Designing a minibinder for an NTF2 domain

This site on the NTF2 domain-containing protein of Gouania willdenowi poses a problem of mixed chemistry: nonpolar helical patches lie among arginines, lysines, glutamates and histidine. A partner, here a 90-residue minibinder, has to cover greasy surface without stranding polar groups away from water. All structures and binding effects below are a model's plausible guesses, not measurements.

Target sequence: MMEKPSAQVAGRAFVRHYYTVLYKEPENLHSFYGKDSLYIHGGLVSNGRSEIQKRVTELSLRDCNTRIRHMDAHFTLSEGIVVQVMGEQSNNMQPMRRFMQTFFLAPEGTAANKFYIHNNMFTYQDEICFSHNFT

Starting binder: MFDLSEVDLTPEQKKKAMKLLGVDSEESISEDEKVLGSVEEENGRVYFFVFYYNKKTGEGQFIVIPAPENASSDNLEEAKEQFKKFVDSL

Co-folded model of the target and the binder:
Amino acid sequence: MMEKPSAQVAGRAFVRHYYTVLYKEPENLHSFYGKDSLYIHGGLVSNGRSEIQKRVTELSLRDCNTRIRHMDAHFTLSEGIVVQVMGEQSNNMQPMRRFMQTFFLAPEGTAANKFYIHNNMFTYQDEICFSHNFT
Amino acid sequence: MFDLSEVDLTPEQKKKAMKLLGVDSEESISEDEKVLGSVEEENGRVYFFVFYYNKKTGEGQFIVIPAPENASSDNLEEAKEQFKKFVDSL
């Protein structure tokens, strides 16, 4: 019997734990990532756990309250899961800001139901520069 | 039906849950290690979640396990007890 959780089940569990750690222990957020993972925040790229830990510190993330308005998750290549989150997040007692964050969860080793963040991208919607199509 | 809910695990249960993740743990859980367990229901099926991370080494991962087919999908507290019993059997 080879039963796998749905992408939605895995995605919801991951998202709740990720933002819980962000709120309670932001200095440990890098633990969700692998040695070759990318953390992309507002277009700035950090590669690997050490750089990610440094970036989280540089962003001064503190007491981040996250309100999830929408979440989708589905399987993709290499048995990975793409998770898209849209909502509002505050940082360090500042007002809530609308954001989008996309995660790619990759299988850990040979176990199809063990995952880590291979990549993610975070963007505040109010920091999105208006531009025409890229050509 | 119920949303993802955290399960209170004893230190012994957390150590056993770490075996599911293949984390090498020869002794008691250190103060740098965190283990979280949770349950969720979807489409009448209960799922167990174990999340591990080590704030000193940076290691982290999680696993999702479908509960046995006879697991209660409409009683949160019963699902939590089934999770605990599953962990105890490891």

Each step alters the parent sequence, meaning the best binder so far. Substitutions are always in the binder.

1. Is the E40Y, Y53L, P66K variant predicted to bind more strongly than the parent sequence? No, more weakly. In the parent, E40 pairs with target R12, P66 rests on target E3, and Y53, on strand 2, hydrogen-bonds to target E25. The substitutions remove a complementary charge and the hydroxyl at 53, but the variant cannot be placed reliably, and no single culprit emerges.

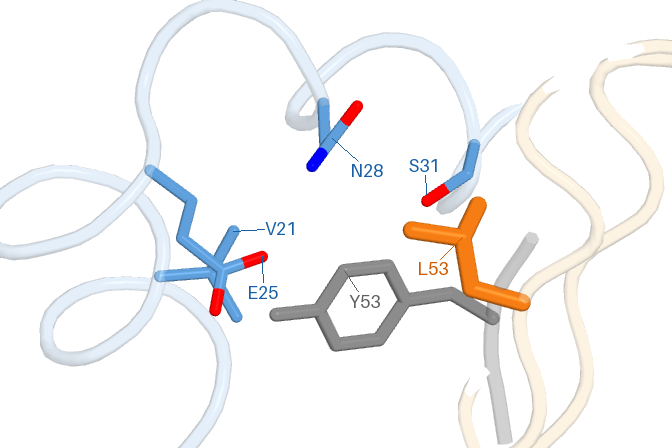
Y53L near target V21, E25, N28 and S31, with the old side chain gray, the new orange and target residues blue. Here and below, any dashes link polar atoms that lie close in one sampled model; the text follows the consensus of the predictions, so the two can differ.

2. Do F49Y and Y53W leave predicted binding better or worse? Worse. Parent F49 covers target V9 and A13, while Y53 lies against target V21, N28 and S31. Both strand 2 residues grow, so crowding is possible, though no dependable complex shows it.

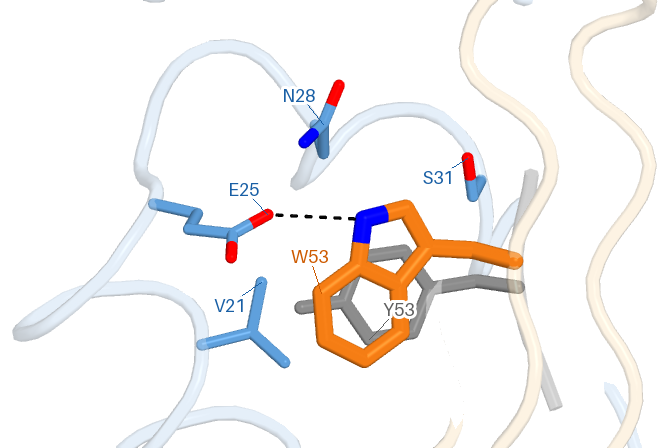
Y53W near target V21, E25, N28 and S31.

3. Are L4M, E42V and I63H expected to make the binder stickier? No, less sticky. Parent L4 touches target R16, I63 meets target N113 and K114, and E42 makes polar bonds to target S6 and R12. Valine cannot make those bonds, but with the variant's position uncertain, the cause stays open.

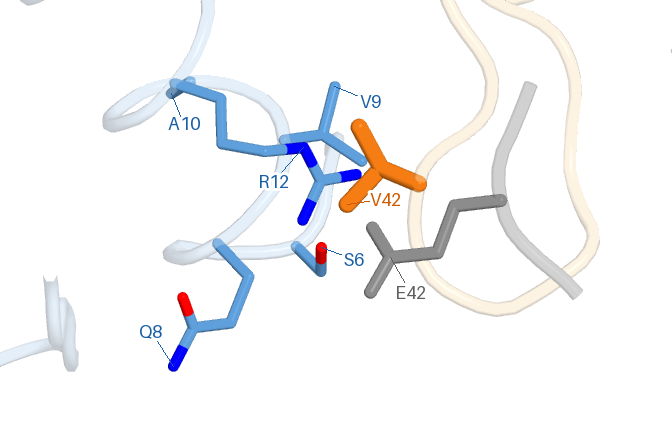
E42V, overlaid on the parent's pose, near target S6, V9 and R12.

4. True or false: with G22K and Y53H, modelled binding falls below the parent's? True, it falls, and no clear binding mode emerges. Loop residue G22 grazes target K114, so lysine could bring repulsion, while histidine may not reach target E25 as Y53 does.

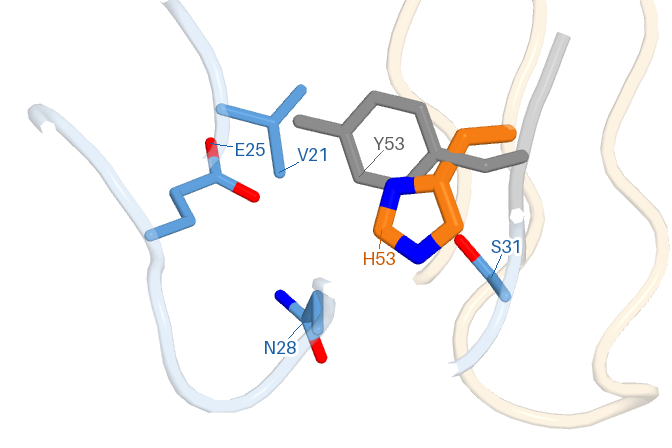
Y53H near target V21, E25, N28 and S31.

5. Are L4V, G37A and F49A bad news for predicted binding? No, they are very good news, and this becomes the parent sequence. V4 lets go of target R16, and A37 grazes target H17. Where F49 pressed on target V9 and A13, A49 only brushes A13 and H17. Binder F51 now reaches target V21, and binder F62 reaches target A13. Removing the ring may let the sheet settle against the helix, although no substitution is tested alone.

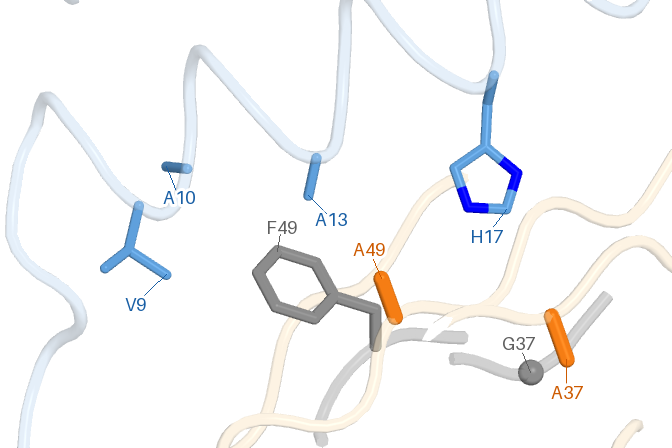
F49A and G37A near target V9, A10, A13 and H17.

6. Is the K14N, P68D variant a stronger predicted binder? No, about equivalent, so the parent stays. Neither position, in helix 1 and a loop respectively, keeps contact with the target before or after, which probably explains the indifference.

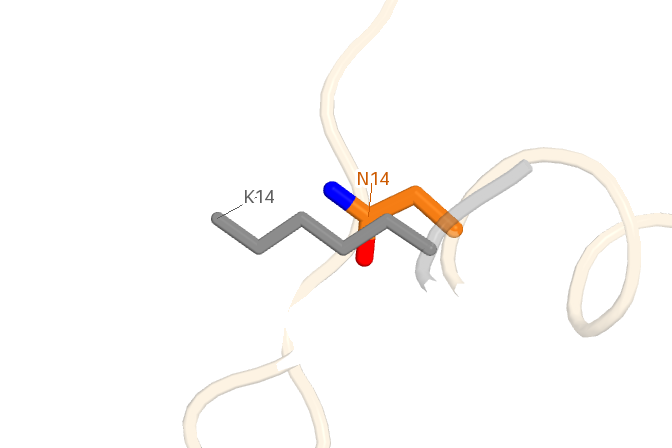
K14N, with no target residue close enough to draw.

7. Do F51I and G58L leave computed binding better or worse? Far worse, with no trustworthy placement. Parent F51 spreads across target H17, V21, S31 and F32, and the G58 backbone bonds to target S31. Isoleucine may cover that patch poorly, and leucine may not fit where glycine does.

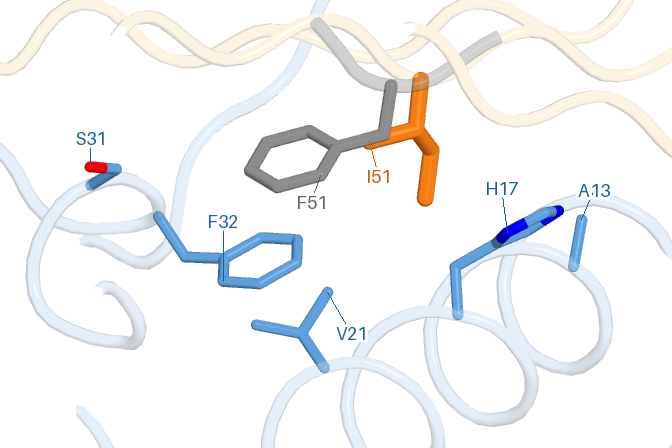
F51I near target H17, V21, S31 and F32.

8. Are E42L, E59R and I63V expected to make the binder stickier? No, much less sticky. Parent E42 bonds to target S6, E59 pairs with target R49, and I63 leans on target N113 and K114. Charge reversal or reduced packing could contribute, but the new arrangement is unresolved.

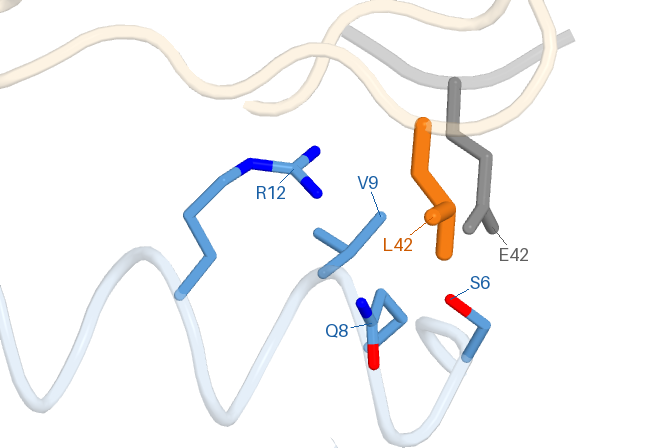
E42L, overlaid on the parent's pose, near target S6, V9 and R12.

9. True or false: L36Q, E40Y and P66S weaken predicted binding? True, greatly. Q36 turns a light touch on target H17 into a hydrogen bond, and S66 trades contact with target M2 for a bond to the target's E3 backbone. Y40 rests on target V9 and R12 but forfeits glutamate's salt bridges to R12 and R16, a loss that plausibly outweighs the new bonds.

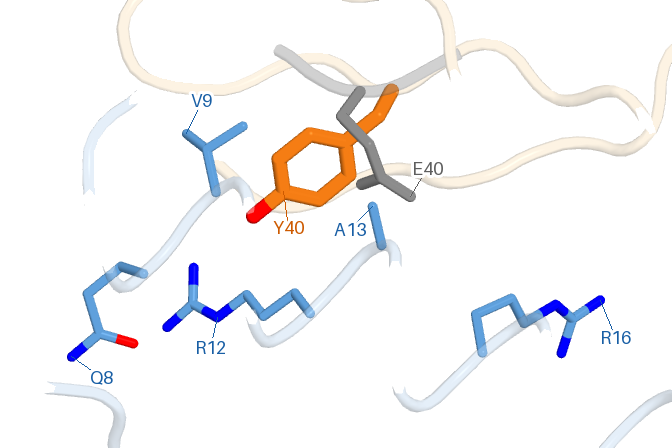
E40Y near target V9, R12, A13 and R16.

10. Are A49M and I63M bad news for modelled binding? Yes, very bad, and the complex becomes uncertain. A49 sits lightly beside target A13 and H17, so methionine may restore unwelcome bulk. Replacing branched I63 could also disturb packing against target N113 and K114.

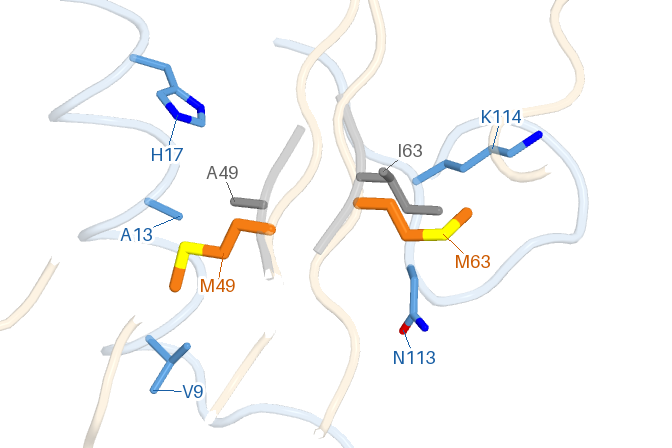
I63M and A49M near target A13, H17, N113 and K114.

11. Is the D3A, S38D, E59I variant predicted to bind more strongly? No, far more weakly, without a reliable docking position. Parent D3 and E59 pair with target R16 and R49, and S38 bonds to target H17. Nonpolar replacements cannot form salt bridges, and aspartate may be costly to bury at 38.

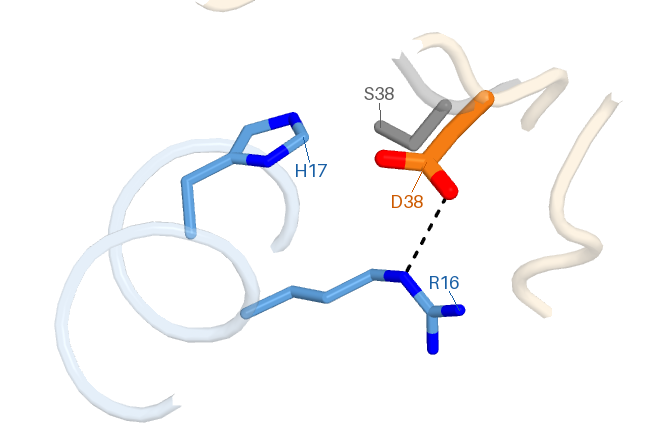
S38D near target R16 and H17.

12. Do E6R, L36V and E59Q leave predicted binding better or worse? Far worse. The salt bridge from loop residue E6 to target K24 gives way to neighbouring positive charges, and Q59 only brushes its former partner, target R49. V36 makes fuller contact with target H17, apparently too little compensation.

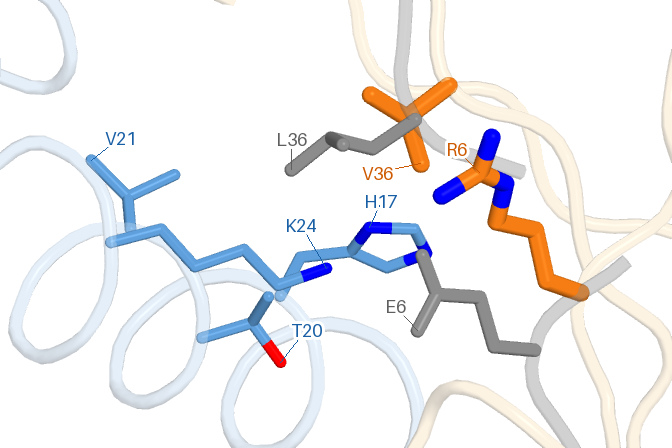
E6R and L36V near target H17, T20, V21 and K24.

13. Are V7I and S38T expected to make the binder stickier? Yes, and both enter the parent sequence. On strand 1, T38 keeps serine's hydrogen bond to target H17 and adds packing against target R16. Binder S5 also meets R16, and binder L36 settles onto target H17 and T20. Threonine's extra methyl is a plausible cause, though I7, still without steady target contact, could help indirectly.

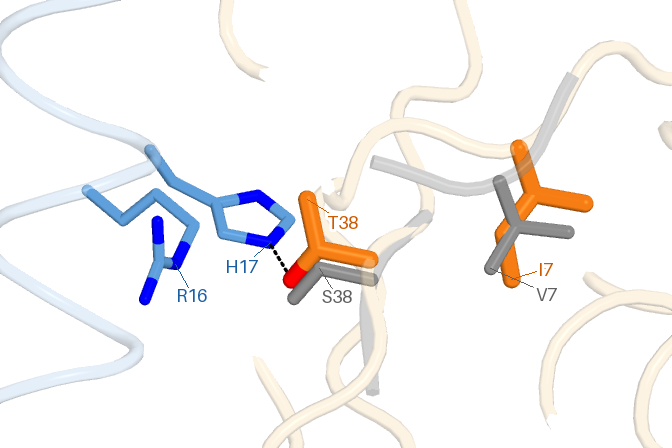
S38T and V7I, with target R16 and H17.

14. True or false: with T38S and V64Q, computed binding declines? True. Serine retains target H17 but gives up target R16, as do binder D3 and S5. Q64 keeps its backbone bonds to target N113 but brings a polar amide near nonpolar target P5 and A10. Either change could be responsible.

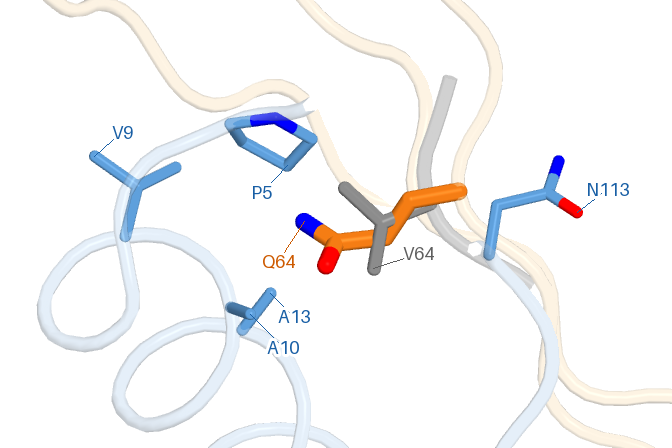
V64Q near target P5, A10 and N113.

15. Are S5Y, E42S and E59T bad news for predicted binding? Neither bad nor good, so the parent stands. Y5 still contacts target R16, S42 loses the bond to target S6, and T59 sits more firmly on target R49. Binder D3 also loses its salt bridge. These lost bonds seem dispensable or offset here.

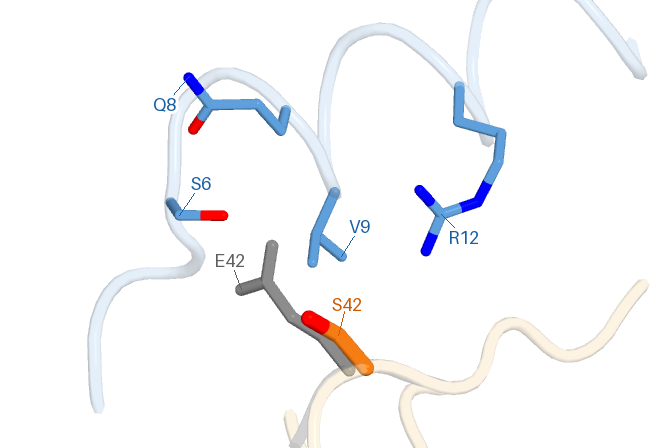
E42S near target S6, V9 and R12.

16. Is the K55F, F62H, V64L variant a stronger modelled binder? No, far weaker. F55 rests more fully on target N28, H62 keeps phenylalanine's contacts and adds a bond to target H17, and L64 gains target V9 and A10. Those gains do not explain the result. Burying polar histidine may cost energy, and binder S5, L36 and A49 lose some packing.

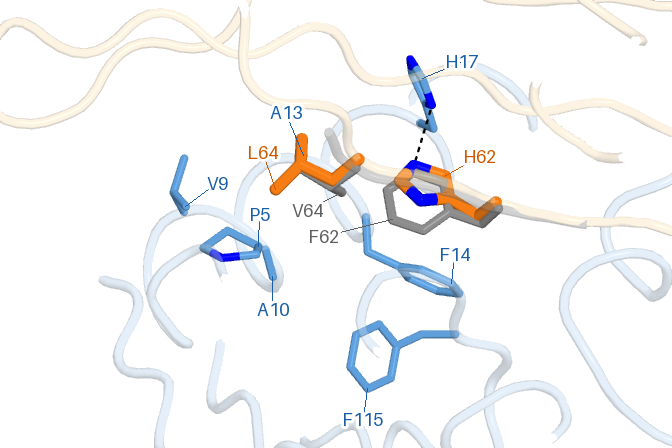
F62H and V64L near target P5, V9, A13, F14, H17 and F115.

17. Do D3N, T38I and E42M leave expected binding better or worse? Far worse, with no convincing bound structure. They remove the charge that pairs with target R16, the hydroxyl that bonds to target H17 and the carboxylate that bonds to target S6, respectively. Since step 15 tolerates losing the first and last interactions, suspicion leans toward T38I.

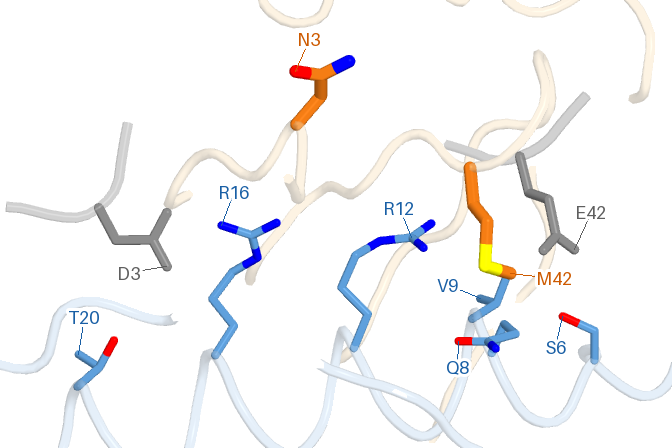
E42M and D3N, overlaid on the parent's pose, with target S6, V9, R12 and R16.

18. Are S5L, L21G and E59D predicted to make the binder stickier? No, less sticky. D59 gains a salt bridge to target R49, but binder L5 and D3 lose touch with target R16. G21 keeps the backbone bond to target K114, although glycine may loosen helix 1.

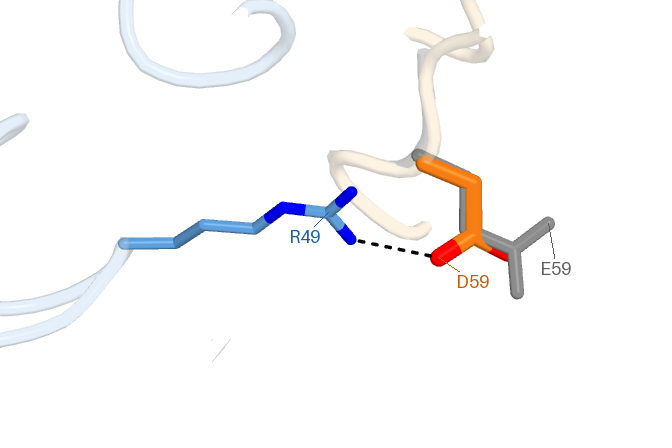
E59D near target R49.

The best design comes from step 13. It carries L4V, V7I, G37A, S38T and F49A, and is predicted to bind far better than the start, with a confidently modelled interface.

Final binder: MFDVSEIDLTPEQKKKAMKLLGVDSEESISEDEKVLATVEEENGRVYFAVFYYNKKTGEGQFIVIPAPENASSDNLEEAKEQFKKFVDSL

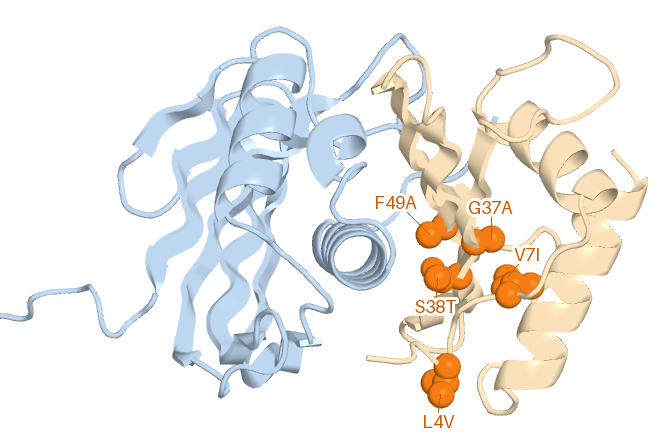
The final complex, with the target pale blue, the binder pale orange and side chains that differ from the start as orange spheres.

The predictions favor a binder sheet lying close against the target's helical face, with the backbones of binder F62 and V64 bonded to target F115 and N113. They favor phenylalanines at binder 51 and 62, branched nonpolar residues at 63 and 64, tyrosine at 53, a small residue at 49, and threonine at 38 to meet target R16 and H17. Acids at binder 6 and 40 suit target K24 and the R12/R16 pair, while positions 5, 42 and 59 allow some variation.

Because every step combines substitutions, these preferences are inferences. The predictions argue against bulk at binder 49 or 58, polar replacements at 62 or 64, losing the hydroxyl at 38 or 53, and positive charges facing the target's lysines and arginines.